# Fitting a nanobody to the ribonuclease P protein

The surface this nanobody covers on the ribonuclease P protein component from Pseudomonadota runs from a helix with exposed hydrophobic side chains onto neighboring strands rich in arginine and lysine. All structures and binding effects here are computed, not measured.

Target sequence: MHKADEFSSVFVFRKVRLGKYFKLHYKPNGLELSRLGFMVSKKVHKRANQRNYIKRTIREYFRTHQDSWLPIDLIVRAQRHFDQRQLEQVLAELEQLCAKFKELNAAQNSRSANSLLSTLP

Starting nanobody: QLQLVESGGGLVQAGGSLRLSCTASGSIYDAGWFRQGPGKEREFVAYIDDDDGEAYYADSVKGRFTISRDNAKNTLYLQMNSLKSEDTAVYYCAARYRVGNELELVWGKGTRVTVSS

Computed backbone of the complex, before any changes:
Amino acid sequence: MHKADEFSSVFVFRKVRLGKYFKLHYKPNGLELSRLGFMVSKKVHKRANQRNYIKRTIREYFRTHQDSWLPIDLIVRAQRHFDQRQLEQVLAELEQLCAKFKELNAAQNSRSANSLLSTLP
Amino acid sequence: QLQLVESGGGLVQAGGSLRLSCTASGSIYDAGWFRQGPGKEREFVAYIDDDDGEAYYADSVKGRFTISRDNAKNTLYLQMNSLKSEDTAVYYCAARYRVGNELELVWGKGTRVTVSS
């Protein structure tokens, strides 16, 4: 697959949700389970163990919540460092951003709500 | 809703240069340029990421076109050098802007570029 094709797909076909700590790129995948990717660059934090804390936080949230979501391919980009002092705020943000995926699941299971998904560009 | 207004299109001879601008009515995130030539489907030209500022190009324009942005002016640019007749198209900018917790995609109306031989 060409690099240009990948960027056109990301730019045009993925939806993006934005919070203080995270940017979520997502797309329904038509499978039985969601798939997780994440990006935590050195710009977020220079120390690898701190980046790993961020990755573990994201991975654990995904593992424990994805069963309630419409199956999606999800890329979580960390925008800001956090540690245990901000964890409650971070988890609240993940819940707020990911609530959309639960809404999509409910809409997929409801005949009246399925038409709303057809308005995606 | 955010508005995007392209400018800078026109008639130019092959081998010439042209600079397109896309001014947004507010702050934008990632953005790109697309084009549609006569009888063709809209195709990707260039993209710039808002997280790391990396630029990406279609193979047909690499080395000739440069995408850039001025965040203070909410403006996206496309510098087009060594223009060819096959670059003739309507050029569209597209960008994402924030609406609540969503980044929504918006398109400009386009600016025409004609490259004469």
């Amino acid at each position: 697959m060409h690099k240009a094709d990948e960027f056109s797909s990301v730019f045009v076909f993925r939806k993006v949700r934005l919070g203080k700590y995270f940017k979520l790129h997502y797309k329904p995948n038509g499978l039985e389970l969601s798939r997780l990717g994440f990006m935590v660059s050195k710009k977020v934090h220079k120390r690898a163990n701190q980046r790993n804390y961020i990755k573990r936080t994201i991975r654990e949230y995904f593992r424990t919540h994805q069963d309630s979501w419409l199956p999606i391919d999800l890329i979580v980009r960390a925008q800001r460092h956090f540690d245990q002092r901000q964890l409650e705020q971070v988890l609240a943000e993940l819940e707020q951003l990911c609530a959309k995926f639960k809404e999509l699941n409910a809409a997929q299971n409801s005949r009246s709500a399925n038409s709303l998904l057809s308005t995606l560009p | 809703q955010l508005q995007l207004v392209e400018s800078g299109g026109g008639l130019v001879q092959a081998g010439g240069s042209l600079r397109l601008s896309c001014t947004a009515s507010g702050s934008i995130y990632d953005a790109g340029w697309f084009r549609q030539g006569p009888g063709k489907e809209r195709e990707f030209v260039a993209y710039i990421d808002d997280d790391d500022g990396e630029a990406y190009y279609a193979d047909s324009v690499k080395g000739r076109f440069t995408i850039s942005r001025d965040n203070a002016k909410n403006t996206l640019y496309l510098q087009m050098n060594s223009l060819k007749s096959e670059d003739t198209a309507v050029y569209y900018c597209a960008a994402r802007y924030r609406v609540g917790n969503e980044l929504e995609l918006v398109w400009g109306k386009g600016t025409r570029v004609t490259v004469s031989s």

Residues are numbered sequentially along each chain, without an antibody numbering scheme. Every mutation is in the binder and is made on the current lead, the best design so far.

## Against the helix

Q: What does Y47→I do to the starting design?

A: It is predicted to improve binding. The framework tyrosine rests against target F7 and F11, while isoleucine keeps F11 and trades F7 for S8. Elsewhere, binder D52 gains a salt bridge to target R77, binder Y56 reaches target K3, and binder D30 replaces D50 as a partner of target K23. The smaller side chain may let the surfaces settle together better. I47 is carried forward.

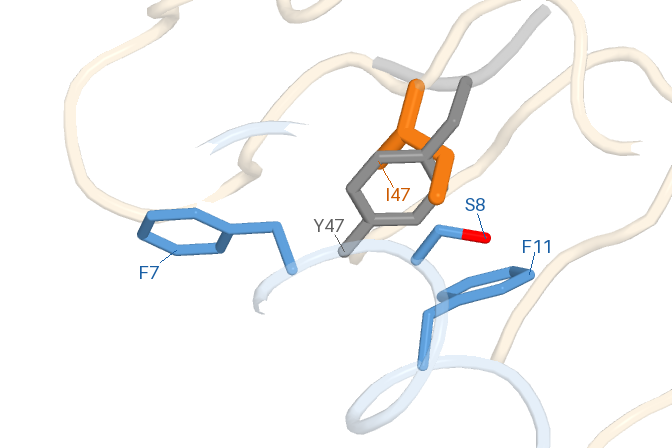
Y47→I, with the old side chain gray, the new one orange, and target F7, S8 and F11 blue. Throughout, dashed lines are the polar contacts of just the one model drawn; some don't hold up in repeat predictions, and the text doesn't count them.

## Along the strand

Q: In the binder's third variable loop, CDR3, how does L103→I fare?

A: It ranks far lower. Leucine forms a backbone hydrogen bond with target V16 and nestles against V16, L18 and K23. With isoleucine, the binder cannot be placed reliably. Branching next to the backbone may disturb this strand pairing.

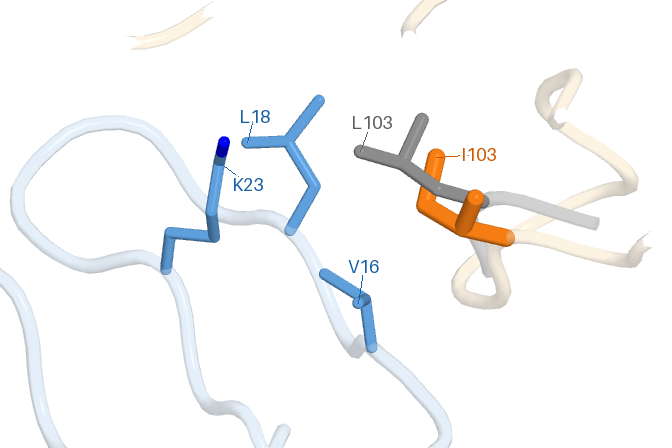
L103→I beside target V16, L18 and K23.

Q: What about a smaller side chain there, L103→V?

A: Computed binding goes down sharply, and no dependable binding arrangement emerges. Valine branches early, like isoleucine, and probably lacks leucine's reach across target V16 and L18.

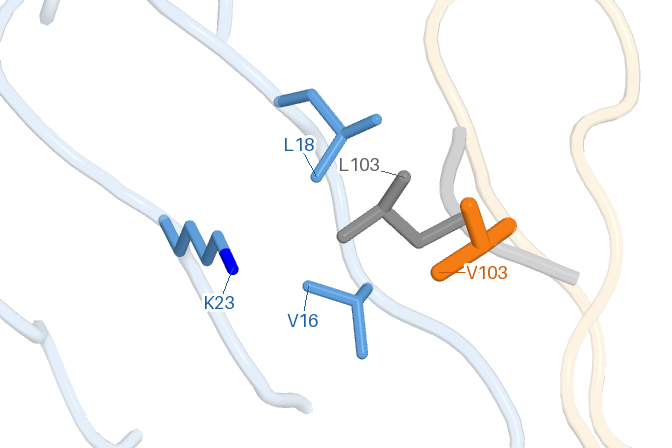
L103→V with target V16, L18 and K23.

Q: Next door, what comes of shortening an acid with E102→D?

A: This variant is predicted to bind more tightly. Glutamate both lies against target R17 and forms a salt bridge with it; aspartate keeps only the bridge. Binder R98 and N101 gain hydrogen bonds to the backbone of target L18, and binder D51 gains one to target Q79, though binder L103 leaves target K23. The shorter acid may seat the loop better along the strand. D102 joins I47 in the current lead.

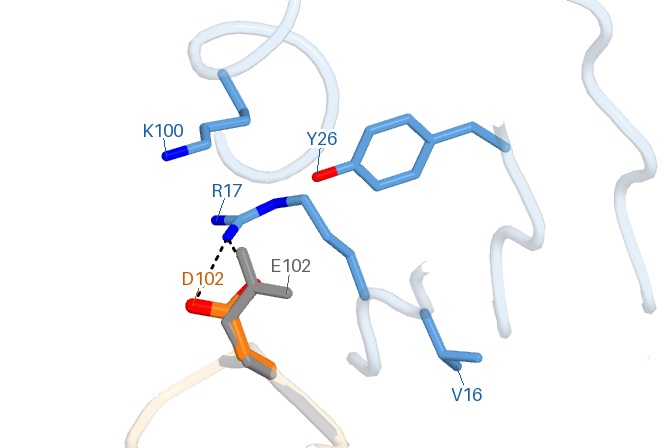
E102→D among target V16, R17, Y26 and K100.

## Around the end of the helix

Q: What happens when A31→W adds bulk to the first variable loop?

A: The mutation is predicted to diminish binding. Alanine only grazes target F11, and tryptophan only grazes F13. The binder shifts, its D30 and F34 moving from target F11 to F13, and D30 losing its bridge to target K23. The ring seems to displace the binder more than fill a gap.

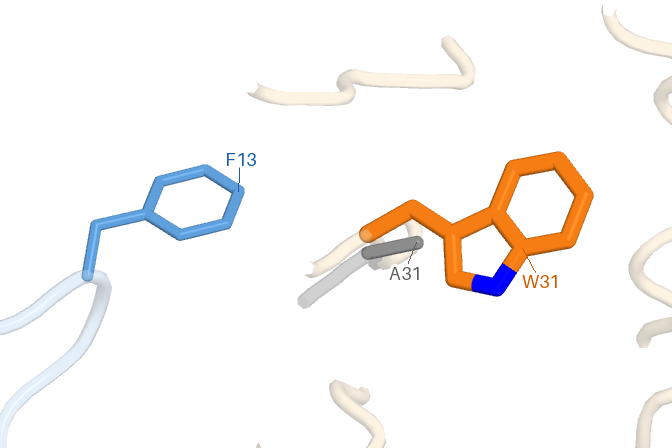
A31→W near target F13, with the old binder laid onto the new pose.

Q: How does a charge reversal in CDR3, R96→D, play out?

A: The variant ranks far lower. Arginine donates hydrogen bonds to the backbone of target F11 and R14 and leans on V16, whereas aspartate yields no trustworthy model of the complex. A short acid cannot donate those bonds, which likely matters more than the target's positive charge.

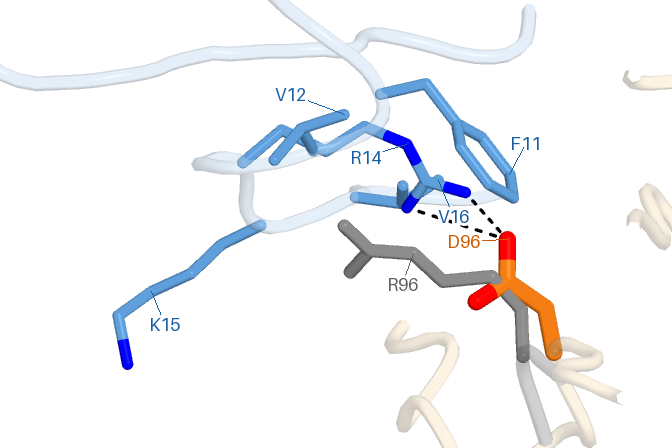
R96→D with target F11, V12, R14, K15 and V16.

Q: And if G32→D gives a glycine a side chain?

A: Computed binding falls steeply. Glycine scarcely meets target F11, and aspartate just brushes V12. Binder D30 and F34 lose target F11, and binder I47 loses target S8. There is probably little room for a charged group beside this hydrophobic patch.

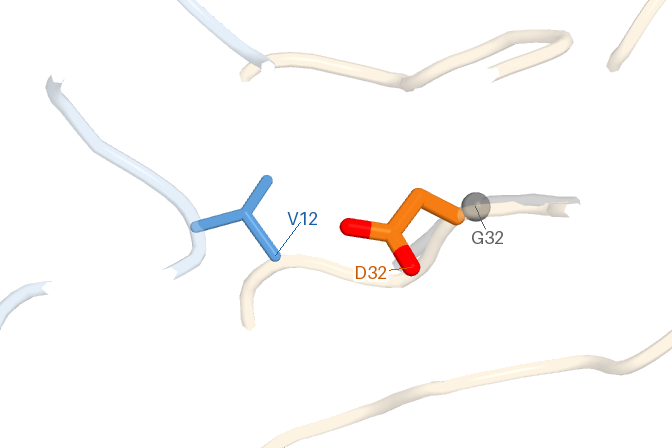
G32→D next to target V12.

## The strands and their borders

Q: With D102 now beside it, what does L103→I do?

A: It again ranks far lower. Leucine's backbone bond to target V16 and its packing on V16 and L18 give way to a complex too uncertain to interpret. The shorter neighbor apparently does not relax the preference.

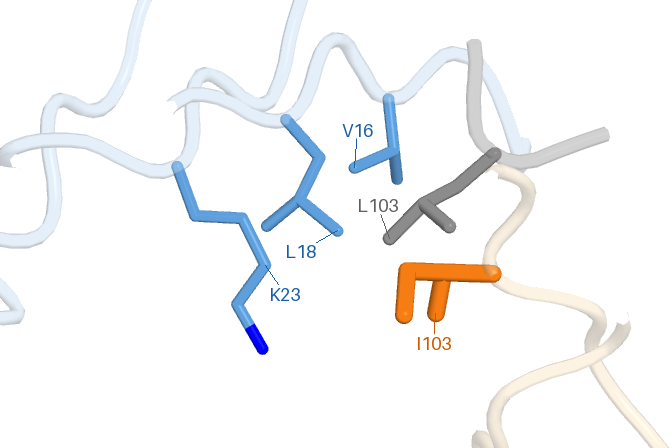
L103→I in the D102 background, with target V16, L18 and K23.

Q: How does an aromatic ring, L103→F, compare?

A: It is predicted to impair binding severely, with no reliable placement of the binder. The ring may be too bulky for leucine's spot on target V16 and L18. Together with isoleucine and valine, it suggests that shape matters here beyond hydrophobicity.

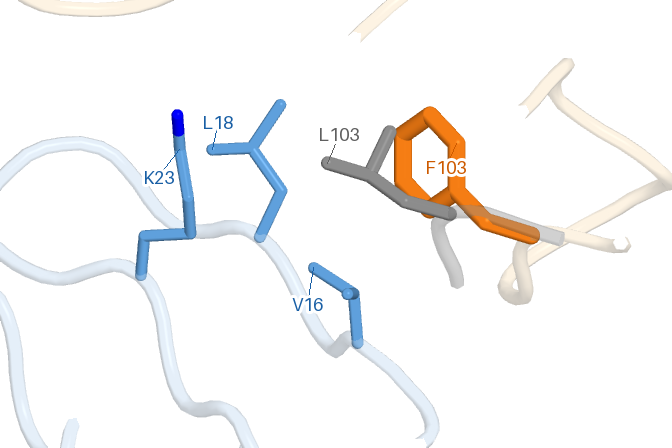
L103→F alongside target V16, L18 and K23.

Q: What follows from adding a charge to CDR3 with N101→E?

A: Computed binding is about unchanged. Both residues pair with the backbone of target L18, hydrogen-bond to Q96 and touch L97. Glutamate adds a salt bridge to target R17 but drops asparagine's second bond to L18, while binder R98 and D51 lose their bonds to target L18 and Q79. Gains and losses seem to cancel, and N101 stays.

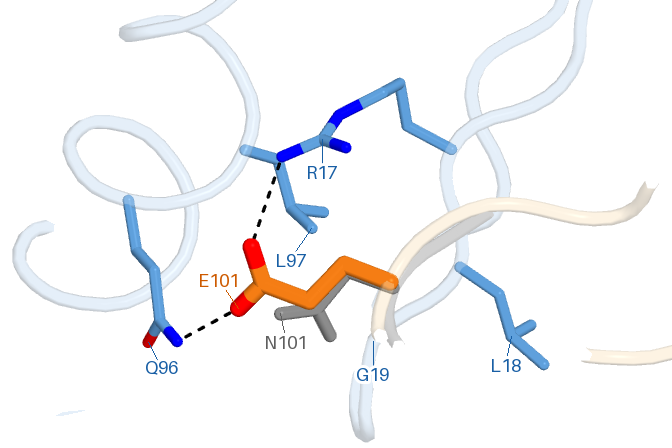
N101→E among target R17, L18, G19, Q96 and L97.

## Between helix and strands

Q: What is the effect of lengthening an acid with D30→E?

A: The variant ranks about level with the current lead, which keeps D30. Either acid touches target F11 and bridges to K23. Glutamate and binder L103 add packing against that lysine, perhaps offset as binder D51 and R98 each lose a hydrogen bond.

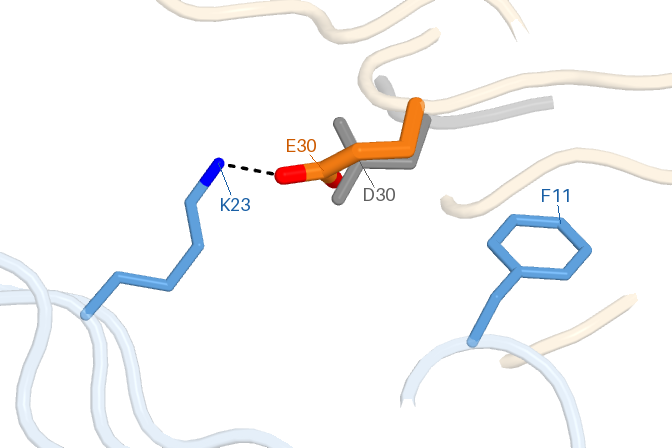
D30→E with target F11 and K23.

Q: Where does R96→Y, a ring in place of a charge, leave the design?

A: It is predicted to bind much more weakly. Tyrosine lies against target F11 and V16 but makes neither of arginine's bonds to the target backbone. Binder F44 and I47 also lose contact with target A4 and S8, respectively. As with aspartate, the missing hydrogen bonds are a likely cause.

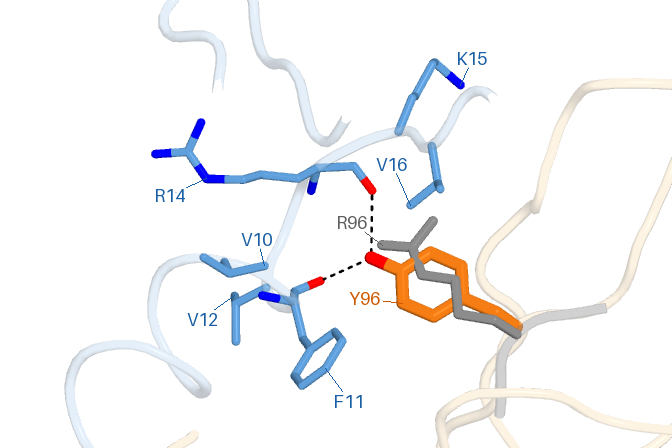
R96→Y near target F11, R14 and V16.

Q: What does the same ring do on the strand side of CDR3, in D102→Y?

A: Computed binding drops a long way. Aspartate pairs with target R17, while the tyrosine variant has no convincing bound structure. Since both acids make that bridge, lost charge is a plausible reason, though bulk may contribute.

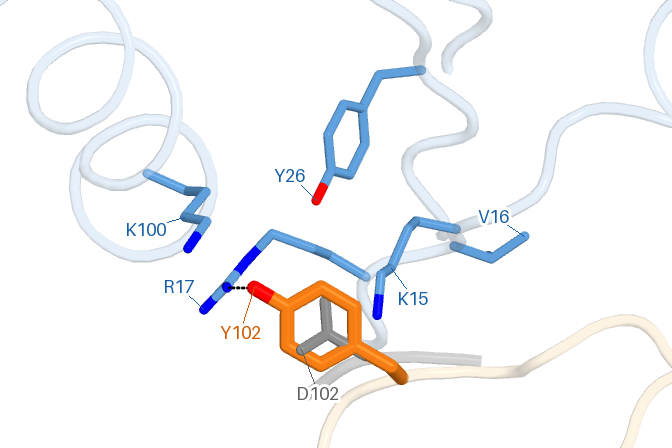
D102→Y among target K15, V16, R17, Y26 and K100.

Q: Binder D30 touches a phenylalanine, so what does the hydrophobic D30→I bring?

A: It ranks lower. Isoleucine contacts target F11 and K23, but the salt bridge to K23 passes to binder D50. Binder D51 and D52 lose contacts with target R77, and D51 its bond to target Q79. An acid at position 30 may help keep this charged network arranged.

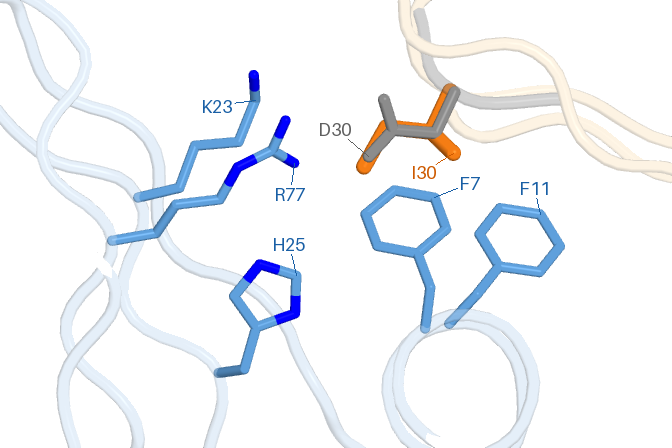
D30→I with target F7, F11, K23, H25 and R77.

Q: And the more compact D30→V?

A: This too is predicted to impair binding. Valine touches target F7 and F11, and binder D50 again takes over the bridge to target K23. Despite some new contacts elsewhere, hydrogen bonds to target Q79 and L18 disappear. Extra hydrophobic contact apparently does not repay the lost charge.

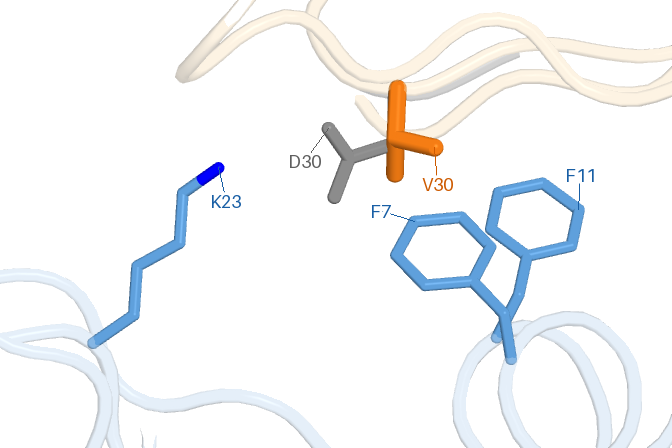
D30→V beside target F7, F11 and K23.

Q: At the base of CDR3, what does trimming with L105→V do?

A: Computed binding goes down. Leucine sits against target F11, which valine hardly reaches. Binder D50 gains a bridge to target K23, but that seems not to make up for the looser packing.

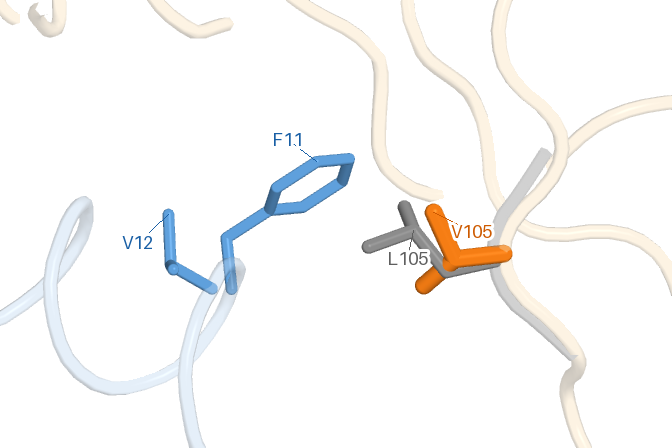
L105→V near target F11 and V12.

## The whole interface

The best design carries Y47→I and E102→D. It ranks far higher than the start, and its interface is predicted with moderate confidence.

Final nanobody: QLQLVESGGGLVQAGGSLRLSCTASGSIYDAGWFRQGPGKEREFVAIIDDDDGEAYYADSVKGRFTISRDNAKNTLYLQMNSLKSEDTAVYYCAARYRVGNDLELVWGKGTRVTVSS

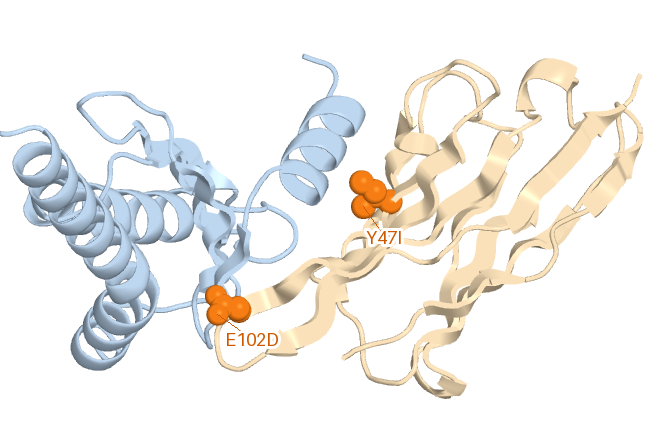
The final complex, with the target pale blue, the binder pale orange, and the Y47→I and E102→D side chains as orange spheres.

On the helix, the predictions favor close hydrophobic packing around target F11, supplied by binder F34, I47, A94 and L105. Isoleucine is preferred to tyrosine at 47, and leucine to valine at 105. Nearby, they favor the small residues at 31 and 32 over tryptophan and aspartate, respectively.

Along the strand, they favor hydrogen bonds to the target's backbone and closely matched side chains: arginine at binder position 96, leucine at 103, and an acid at 102, preferably aspartate, facing target R17. Target K23 and R77 call for acids too, with either aspartate or glutamate at binder position 30, alongside the untested D49, D51 and D52.

The changes to avoid are those that trade these salt bridges or backbone bonds for hydrophobic bulk, or that reshape binder L103. An added contact is worth judging by what it costs across the rest of the modelled interface.